The target was an inhibitor I9 domain-containing protein from Fusarium oxysporum, possibly a single domain of it: MDATKQIHLIAEGNNRPSSRQNLCVFIRLKAGAPARAHSSYAIRTLIQEKLSAVSNKIRQVFQARSGWAVLTADSETGDFLVEKQAEWAAELGATTVETNK

The starting binder was a nanobody (VHH): EVQLVESGGGVVQPGGSLRLSCVASRITDDGNVMAWYRQTPGNQRDWLATIGSNGNAAYADSVKGRFTVSRDNAKNTVYLQMNSLRPEDTALYYCRDYDNGYWGQGTLVTVSS

Modelled complex:
Amino acid sequence: MDATKQIHLIAEGNNRPSSRQNLCVFIRLKAGAPARAHSSYAIRTLIQEKLSAVSNKIRQVFQARSGWAVLTADSETGDFLVEKQAEWAAELGATTVETNK
Amino acid sequence: EVQLVESGGGVVQPGGSLRLSCVASRITDDGNVMAWYRQTPGNQRDWLATIGSNGNAAYADSVKGRFTVSRDNAKNTVYLQMNSLRPEDTALYYCRDYDNGYWGQGTLVTVSS
Repeated sequence: MDATKQIHLIAEGNNRPSSRQNLCVFIRLKAGAPARAHSSYAIRTLIQEKLSAVSNKIRQVFQARSGWAVLTADSETGDFLVEKQAEWAAELGATTVETNK
Repeated sequence: EVQLVESGGGVVQPGGSLRLSCVASRITDDGNVMAWYRQTPGNQRDWLATIGSNGNAAYADSVKGRFTVSRDNAKNTVYLQMNSLRPEDTALYYCRDYDNGYWGQGTLVTVSS
């Protein structure tokens, strides 16, 4: 199978982005928000304390320009974080929790 | 608008190494969270590695210890160093800008004798 044919098959059948490929959830914060000074570990811990179902489903929390980026184990966890944002995100002062689709 | 261009793919023997590059078309400040994925025919794109603005990285178990993601923010470039390559690493490799949701067009890596 040549490389051109392989690339063509991927592009036609399986190259479309899907929500299952979104593993990163953004916690958007205003400039100066106190949660910007938290540690990545503190952000992770707060989410896990508020939503016990996501324990062991957060791979890592990264700093991002707009606030924090949460890398999840699967897209279902990411969707769950967005769906349940009212239960945990207000404590961080988040303006919104979203994926960039 | 951001466009991502992957390069560095090619044909390599098992046990070999390659370094992939992903260059963004506009200057990013240092805030973009970037990732590498790969895809084989008939399958969804698989996550491999993610790198934050400060260079902290996370890896899928399948590549941990063999692949290293790094970045040079001055060049708007993210790298994937792939060592100890195996035939099952044959795939189309993509970089992704999580902040903007964009994908590159991919670079093909073939590991074959």

The site combined a strand surface around target F26, F62 and L71 with helix and loop residues such as I7, I10, Q21 and N22. The nanobody's CDRs lay mainly against the strands, while its framework supplied much of the contact with the helices and loops. Numbering runs sequentially along each chain, with no antibody scheme applied.

Every structure and outcome here was computed, and none has been tested in the lab. Edits are always in the binder, and each mutant was compared with the parent sequence, meaning the best design up to that point.

## Mutant 1: R96Y

R96Y left predicted binding about unchanged. In CDR3, arginine had hydrogen bonded to target N22 and the backbone of Q21. Tyrosine kept the N22 bond and traded Q21 for target N100. A long side chain with a polar tip could apparently serve here without a positive charge. The parent sequence kept R96.

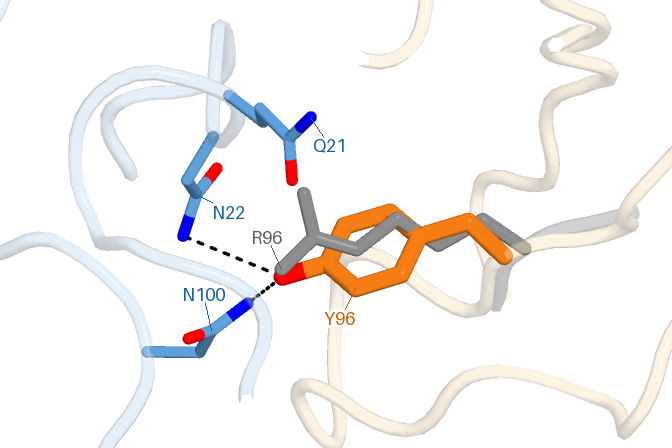
R96Y near target Q21, N22 and N100, with the old side chain gray, the new one orange and target residues blue. Here and below, any dashes link polar atoms that lie close in one sampled model; the text goes by what most predictions agree on, which may be fewer bonds.

## Mutant 2: V33I

V33I improved predicted binding. This CDR1 valine had packed against target F62 alone, whereas isoleucine also reached F26 and A69. The extra methylene probably filled more of this hydrophobic patch while preserving valine's branched shape. Elsewhere, binder D99 gained a salt bridge to target R28. This mutant became the parent sequence.

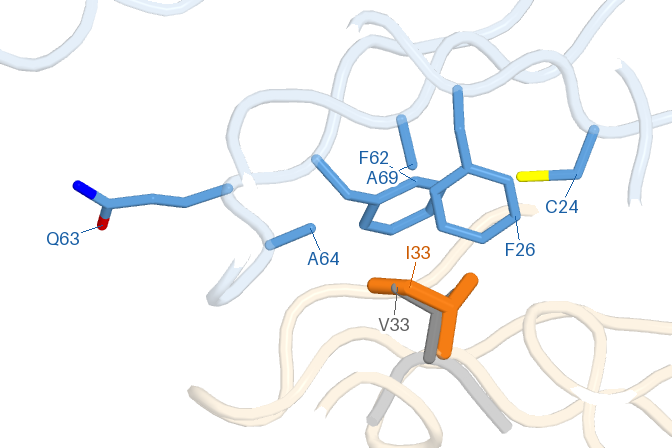
V33I with target F26, F62, A64 and A69.

## Mutant 3: I33N/T50N

For I33N/T50N, the predicted effect was strongly negative. I33 had rested on target F26, F62 and A69, and T50 in CDR2 on F62 and L71. The mutant could not be placed reliably on the target, so its contacts are unknown. Burying polar amides against such a greasy surface is plausibly costly, though the loss cannot be assigned to either edit. Both were discarded.

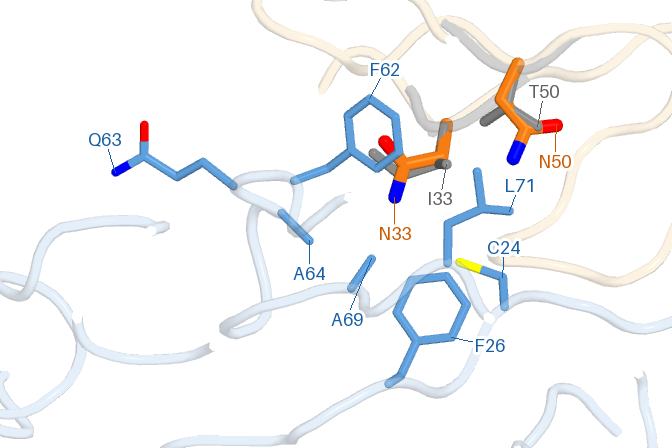
I33N/T50N laid onto the earlier design's pose, with target F26, F62, A69 and L71.

## Mutant 4: Y98E

Predicted binding was improved by Y98E. The CDR3 tyrosine had packed against target C24, F26 and L71, and its backbone had hydrogen bonded to target N100. Glutamate retained only the C24 contact and the backbone bond.

Elsewhere, binder I33 gained contact with target A64 and binder Q39 with N14, while binder T50 lost L71 and D99 lost its salt bridge. These changes do not readily explain the gain, although they suggest that the aromatic ring was dispensable. E98 was carried into the parent sequence.

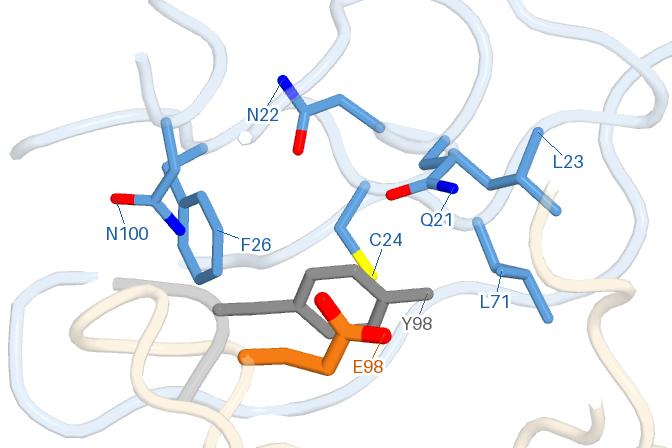
Y98E with target C24, F26, L71 and N100.

## Mutant 5: N32D/D99Y

The predicted effect of N32D/D99Y was positive. In CDR1, N32 had made no lasting contact, but aspartate packed against target A64 and hydrogen bonded to the backbone of R65. In CDR3, D99 had packed against target F26. Tyrosine kept that contact, added packing with target E98 and K101, hydrogen bonded to target R28 and E98, and paired its backbone with that of K101.

Binder I33 also regained target F26 and A69 while losing A64, and binder Y37 packed against Q21. Tyrosine's ring and hydroxyl seem suited to this mixed aromatic and charged surface, but either edit could have supplied the gain. Both entered the parent sequence.

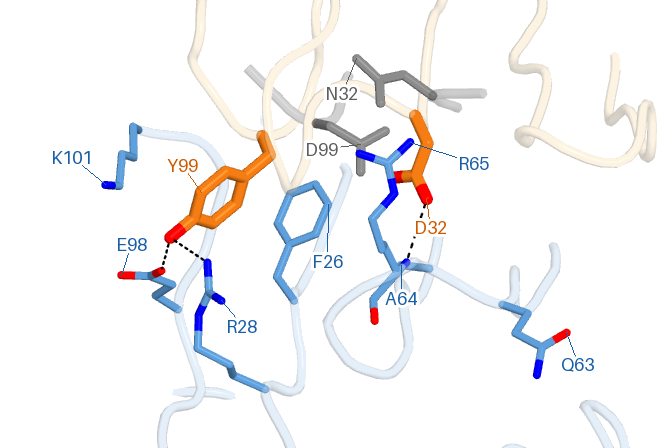
N32D/D99Y with target F26, R28, A64, R65, E98 and K101.

## Mutant 6: D29T/N56L

D29T/N56L made no real difference to predicted binding. D29 in CDR1 had only grazed target R65 in the parent sequence, and threonine hydrogen bonded to it through the backbone. In CDR2, leucine kept asparagine's packing on target F62 and added Q60. However, binder A57 and A58 lost their contacts with Q60, so the gains and losses may have cancelled. Neither edit was kept.

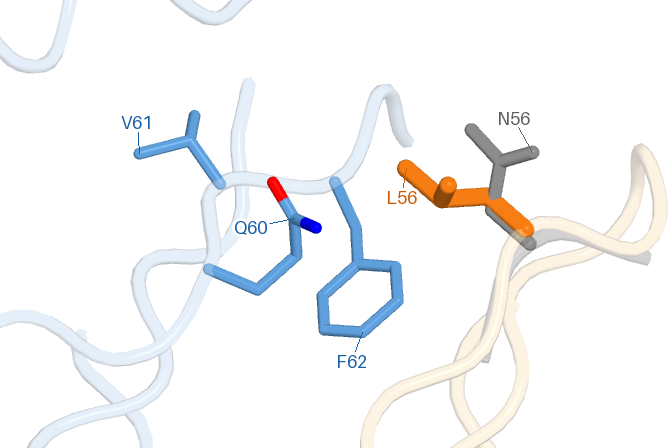
N56L with target Q60, V61 and F62.

## Mutant 7: D30Q/G52F

With D30Q/G52F, predicted binding was sharply reduced. D30 in CDR1 had formed a salt bridge with target R28, which neutral glutamine gave up for a glancing contact with R65. G52 in CDR2 had hardly reached target F62, and phenylalanine packed against it. Meanwhile, binder I33 lost F62 and A69, and binder D32 lost A64.

The bulky ring may have crowded CDR1 off its patch, the missing salt bridge may have loosened the loop, or both. The parent sequence stayed as it was.

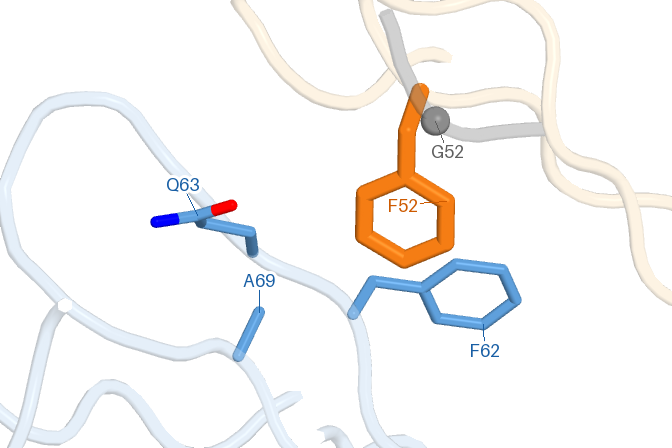
G52F with target F62, Q63 and A69.

## Mutant 8: R96T

R96T reduced predicted binding. Arginine had hydrogen bonded to target N22 and the Q21 backbone and packed against target N100, while threonine made no persistent contact. The binder shifted on the target, and framework residues Y37 and R45 lost their hold on Q21. Since tyrosine had been tolerated here, the likely problem was that threonine was too short to reach the target loop. R96 was retained.

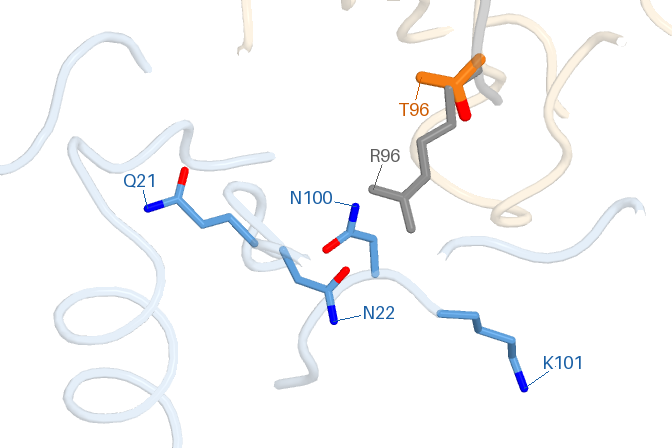
R96T with target Q21, N22, N100 and K101.

## Mutant 9: Y59F

Predicted binding was essentially unchanged by Y59F. This CDR2 tyrosine had only brushed target R59, and phenylalanine made no regular contact, so the hydroxyl probably contributed little. Binder I33 picked up target A64 and binder Q44 a hydrogen bond to Q21, without a net benefit. The edit was not carried forward.

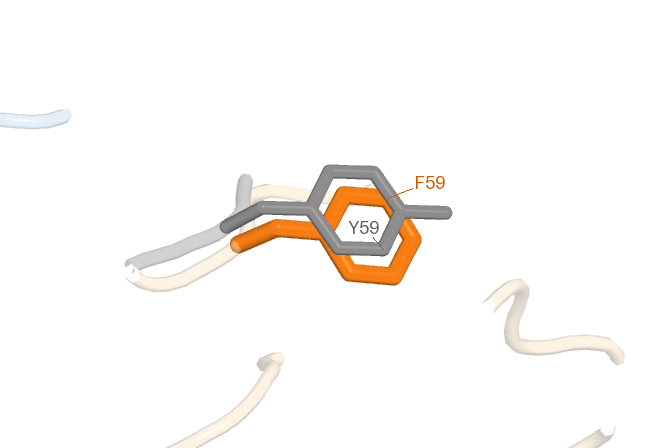
Y59F, with no target residue close enough to be drawn.

## Mutant 10: Y99I

Y99I had a negative predicted effect. Isoleucine still packed against target F26 and made a backbone hydrogen bond to target N100, but tyrosine's contacts with target R28, E98 and K101 disappeared. Binder I33 also lost F26, Y37 lost its packing on Q21, and A57 lost its backbone bond to Q60. A shorter side chain branched close to the backbone may have fitted poorly here and unsettled other contacts. The parent sequence kept Y99.

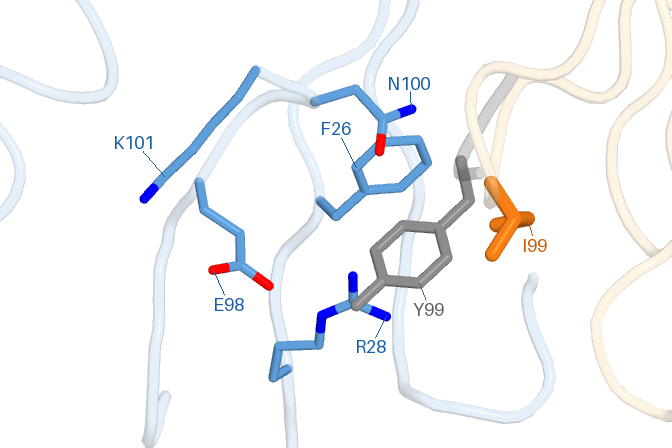
Y99I with target F26, R28, E98, N100 and K101.

## Mutant 11: T28Q/Y99M

For T28Q/Y99M, the predicted effect was neutral. Binder position 28 in CDR1 had no stable contact before or after. Methionine at 99 kept only the packing on target F26, and binder I33 lost its own F26 contact.

The contacts do not explain why this mutant held up when Y99I did not. Unless T28Q compensated, tyrosine's hydrogen bonds were not essential, and a long, flexible side chain may have settled against F26 more easily than isoleucine. Neither edit was adopted.

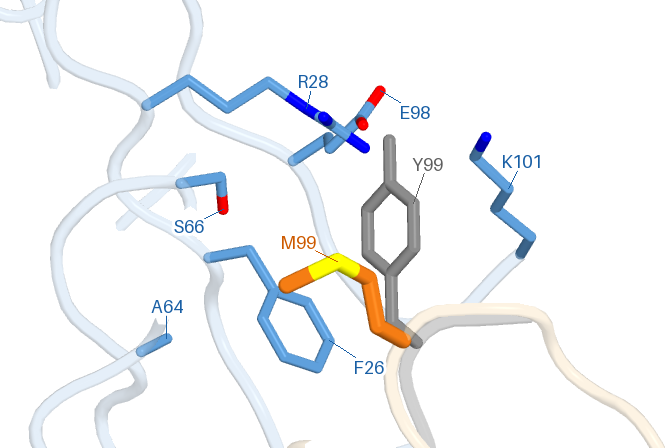
Y99M with target F26, R28, E98 and K101.

## Mutant 12: T50P

Predicted binding was greatly reduced by T50P. Threonine had packed against target F62, and proline touched both F62 and L71. Farther away, though, binder Y37 lost its hydrogen bond to the target Q21 backbone, R45 lost its packing on Q21, and R96 lost target N100.

Proline lacks a backbone NH and restricts backbone geometry, so it may have distorted the strand leading into CDR2. The extra local contact evidently did not make up for the damage, and T50 stayed.

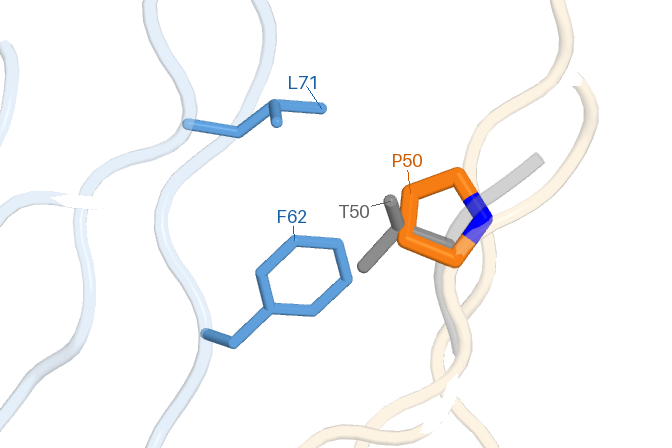
T50P with target F62 and L71.

## Mutant 13: T28S

T28S left predicted binding where it was. Neither threonine nor serine engaged the target consistently from this CDR1 position, so removing a methyl group presumably had little to disturb. The parent sequence was kept.

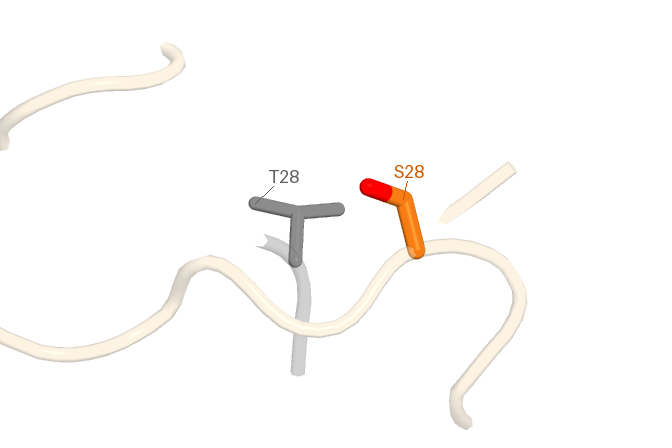
T28S, with no target residue near enough to be shown.

## Mutant 14: D32E

After D32E, predicted binding remained about the same. Glutamate preserved aspartate's packing on target A64 and its hydrogen bond to the R65 backbone, and added packing and a salt bridge with R65. Binder D29 also gained a backbone hydrogen bond to R65. Water competes for surface charges and a longer side chain costs more to immobilize, which may explain the lack of benefit. D32 was retained.

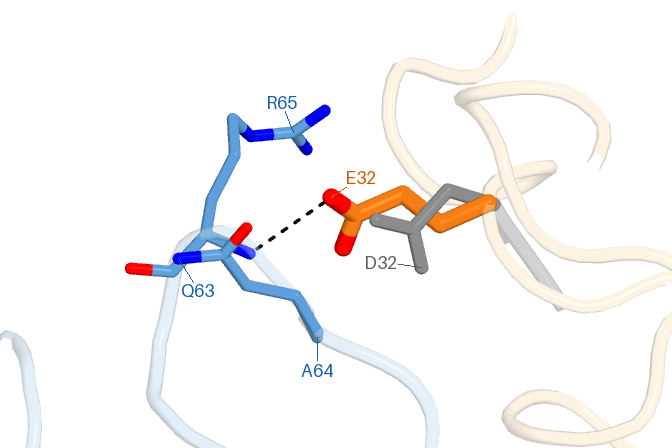
D32E with target Q63, A64 and R65.

## Mutant 15: N56E

The predicted effect of N56E was negligible. Asparagine's packing on target F62 gave way to a hydrogen bond from glutamate to Q60, and binder D29 gained a backbone bond to target R65. Together with the earlier leucine mutant, this suggested that position 56 accepted quite different chemistries. The edit was set aside.

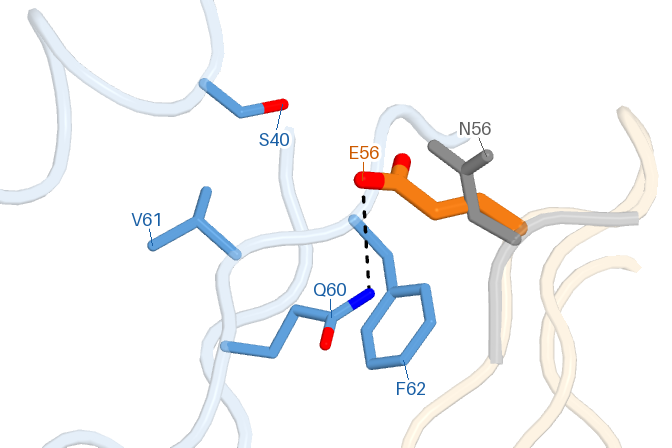
N56E with target Q60, V61 and F62.

## Mutant 16: I27V

I27V did not appreciably alter predicted binding. This CDR1 position made no sustained target contact with either side chain, which probably explains the tolerance. Binder I33 lost contact with target F26, at no apparent cost. The parent sequence kept I27.

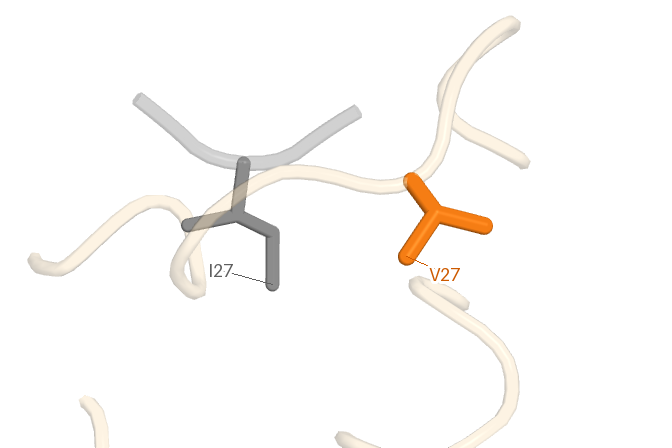
I27V with the old binder laid onto the new pose and no target residue close enough to be drawn.

## Mutant 17: G52A

With G52A, predicted binding was about unchanged. Alanine packed against target F62, which glycine had only skimmed, and binder N100 gained a hydrogen bond to target K101. In exchange, binder Y37, Q44 and R96 lost packing on target Q21, R20 and N100, respectively. There seemed to be room for a methyl group but no net reward for it, and G52 stayed.

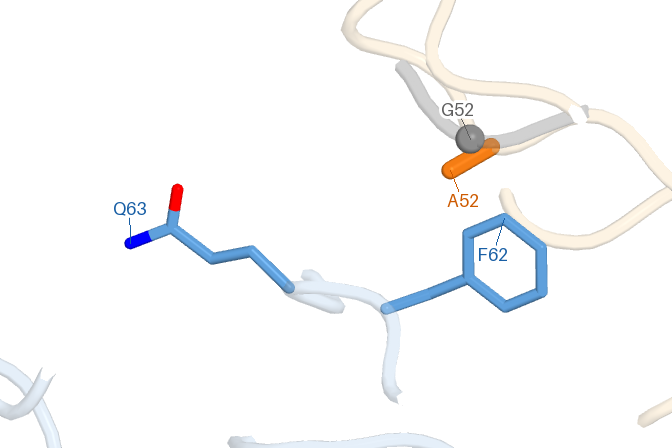
G52A with target F62 and Q63.

## The best design and the target's preferences

The best design was mutant 5, carrying N32D/V33I/Y98E/D99Y. Its predicted binding was greatly improved over the start, and its interface was modelled with confidence.

Final sequence: EVQLVESGGGVVQPGGSLRLSCVASRITDDGDIMAWYRQTPGNQRDWLATIGSNGNAAYADSVKGRFTVSRDNAKNTVYLQMNSLRPEDTALYYCRDEYNGYWGQGTLVTVSS

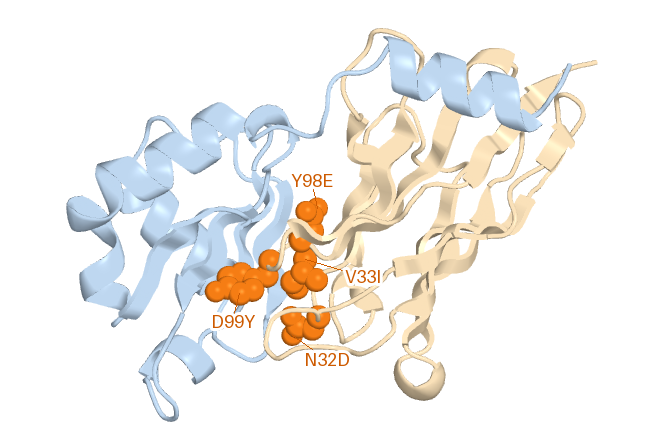
The whole final complex, with the target pale blue, the binder pale orange and the side chains that differ from the start as orange spheres.

The predictions favored a branched hydrophobic residue at binder position 33, with isoleucine covering target F26, F62 and A69 better than valine. Position 96 needed a long, polar-tipped side chain able to reach target N22, such as arginine or tyrosine. Glutamate was preferred to tyrosine at 98, for reasons that remained unclear. At 99, tyrosine against target F26 was the choice carried forward, although methionine was tolerated in a double mutant. Either acidic residue suited position 32, beside target A64 and R65.

The framework also carried much of the modelled interface: binder W47 lay against target L23, R59 and L71, Y37, R45 and W103 gathered around Q21, and Q39, P41, L92 and L108 met the target's N-terminal helix. These positions were never edited, so their preferences are unknown. The edits tried at binder 27, 28, 29, 56 and 59 brought no predicted gain.

The predictions argued against proline at 50, threonine at 96 and isoleucine at 99. They also disfavored asparagines at 33 and 50 together, and a bulky residue at 52 combined with loss of the salt bridge from binder D30 to target R28. Extra contacts alone were a poor guide, and the designs predicted to bind best kept both the hydrophobic patch around target F62 and the polar contacts around Q21 and N22 engaged.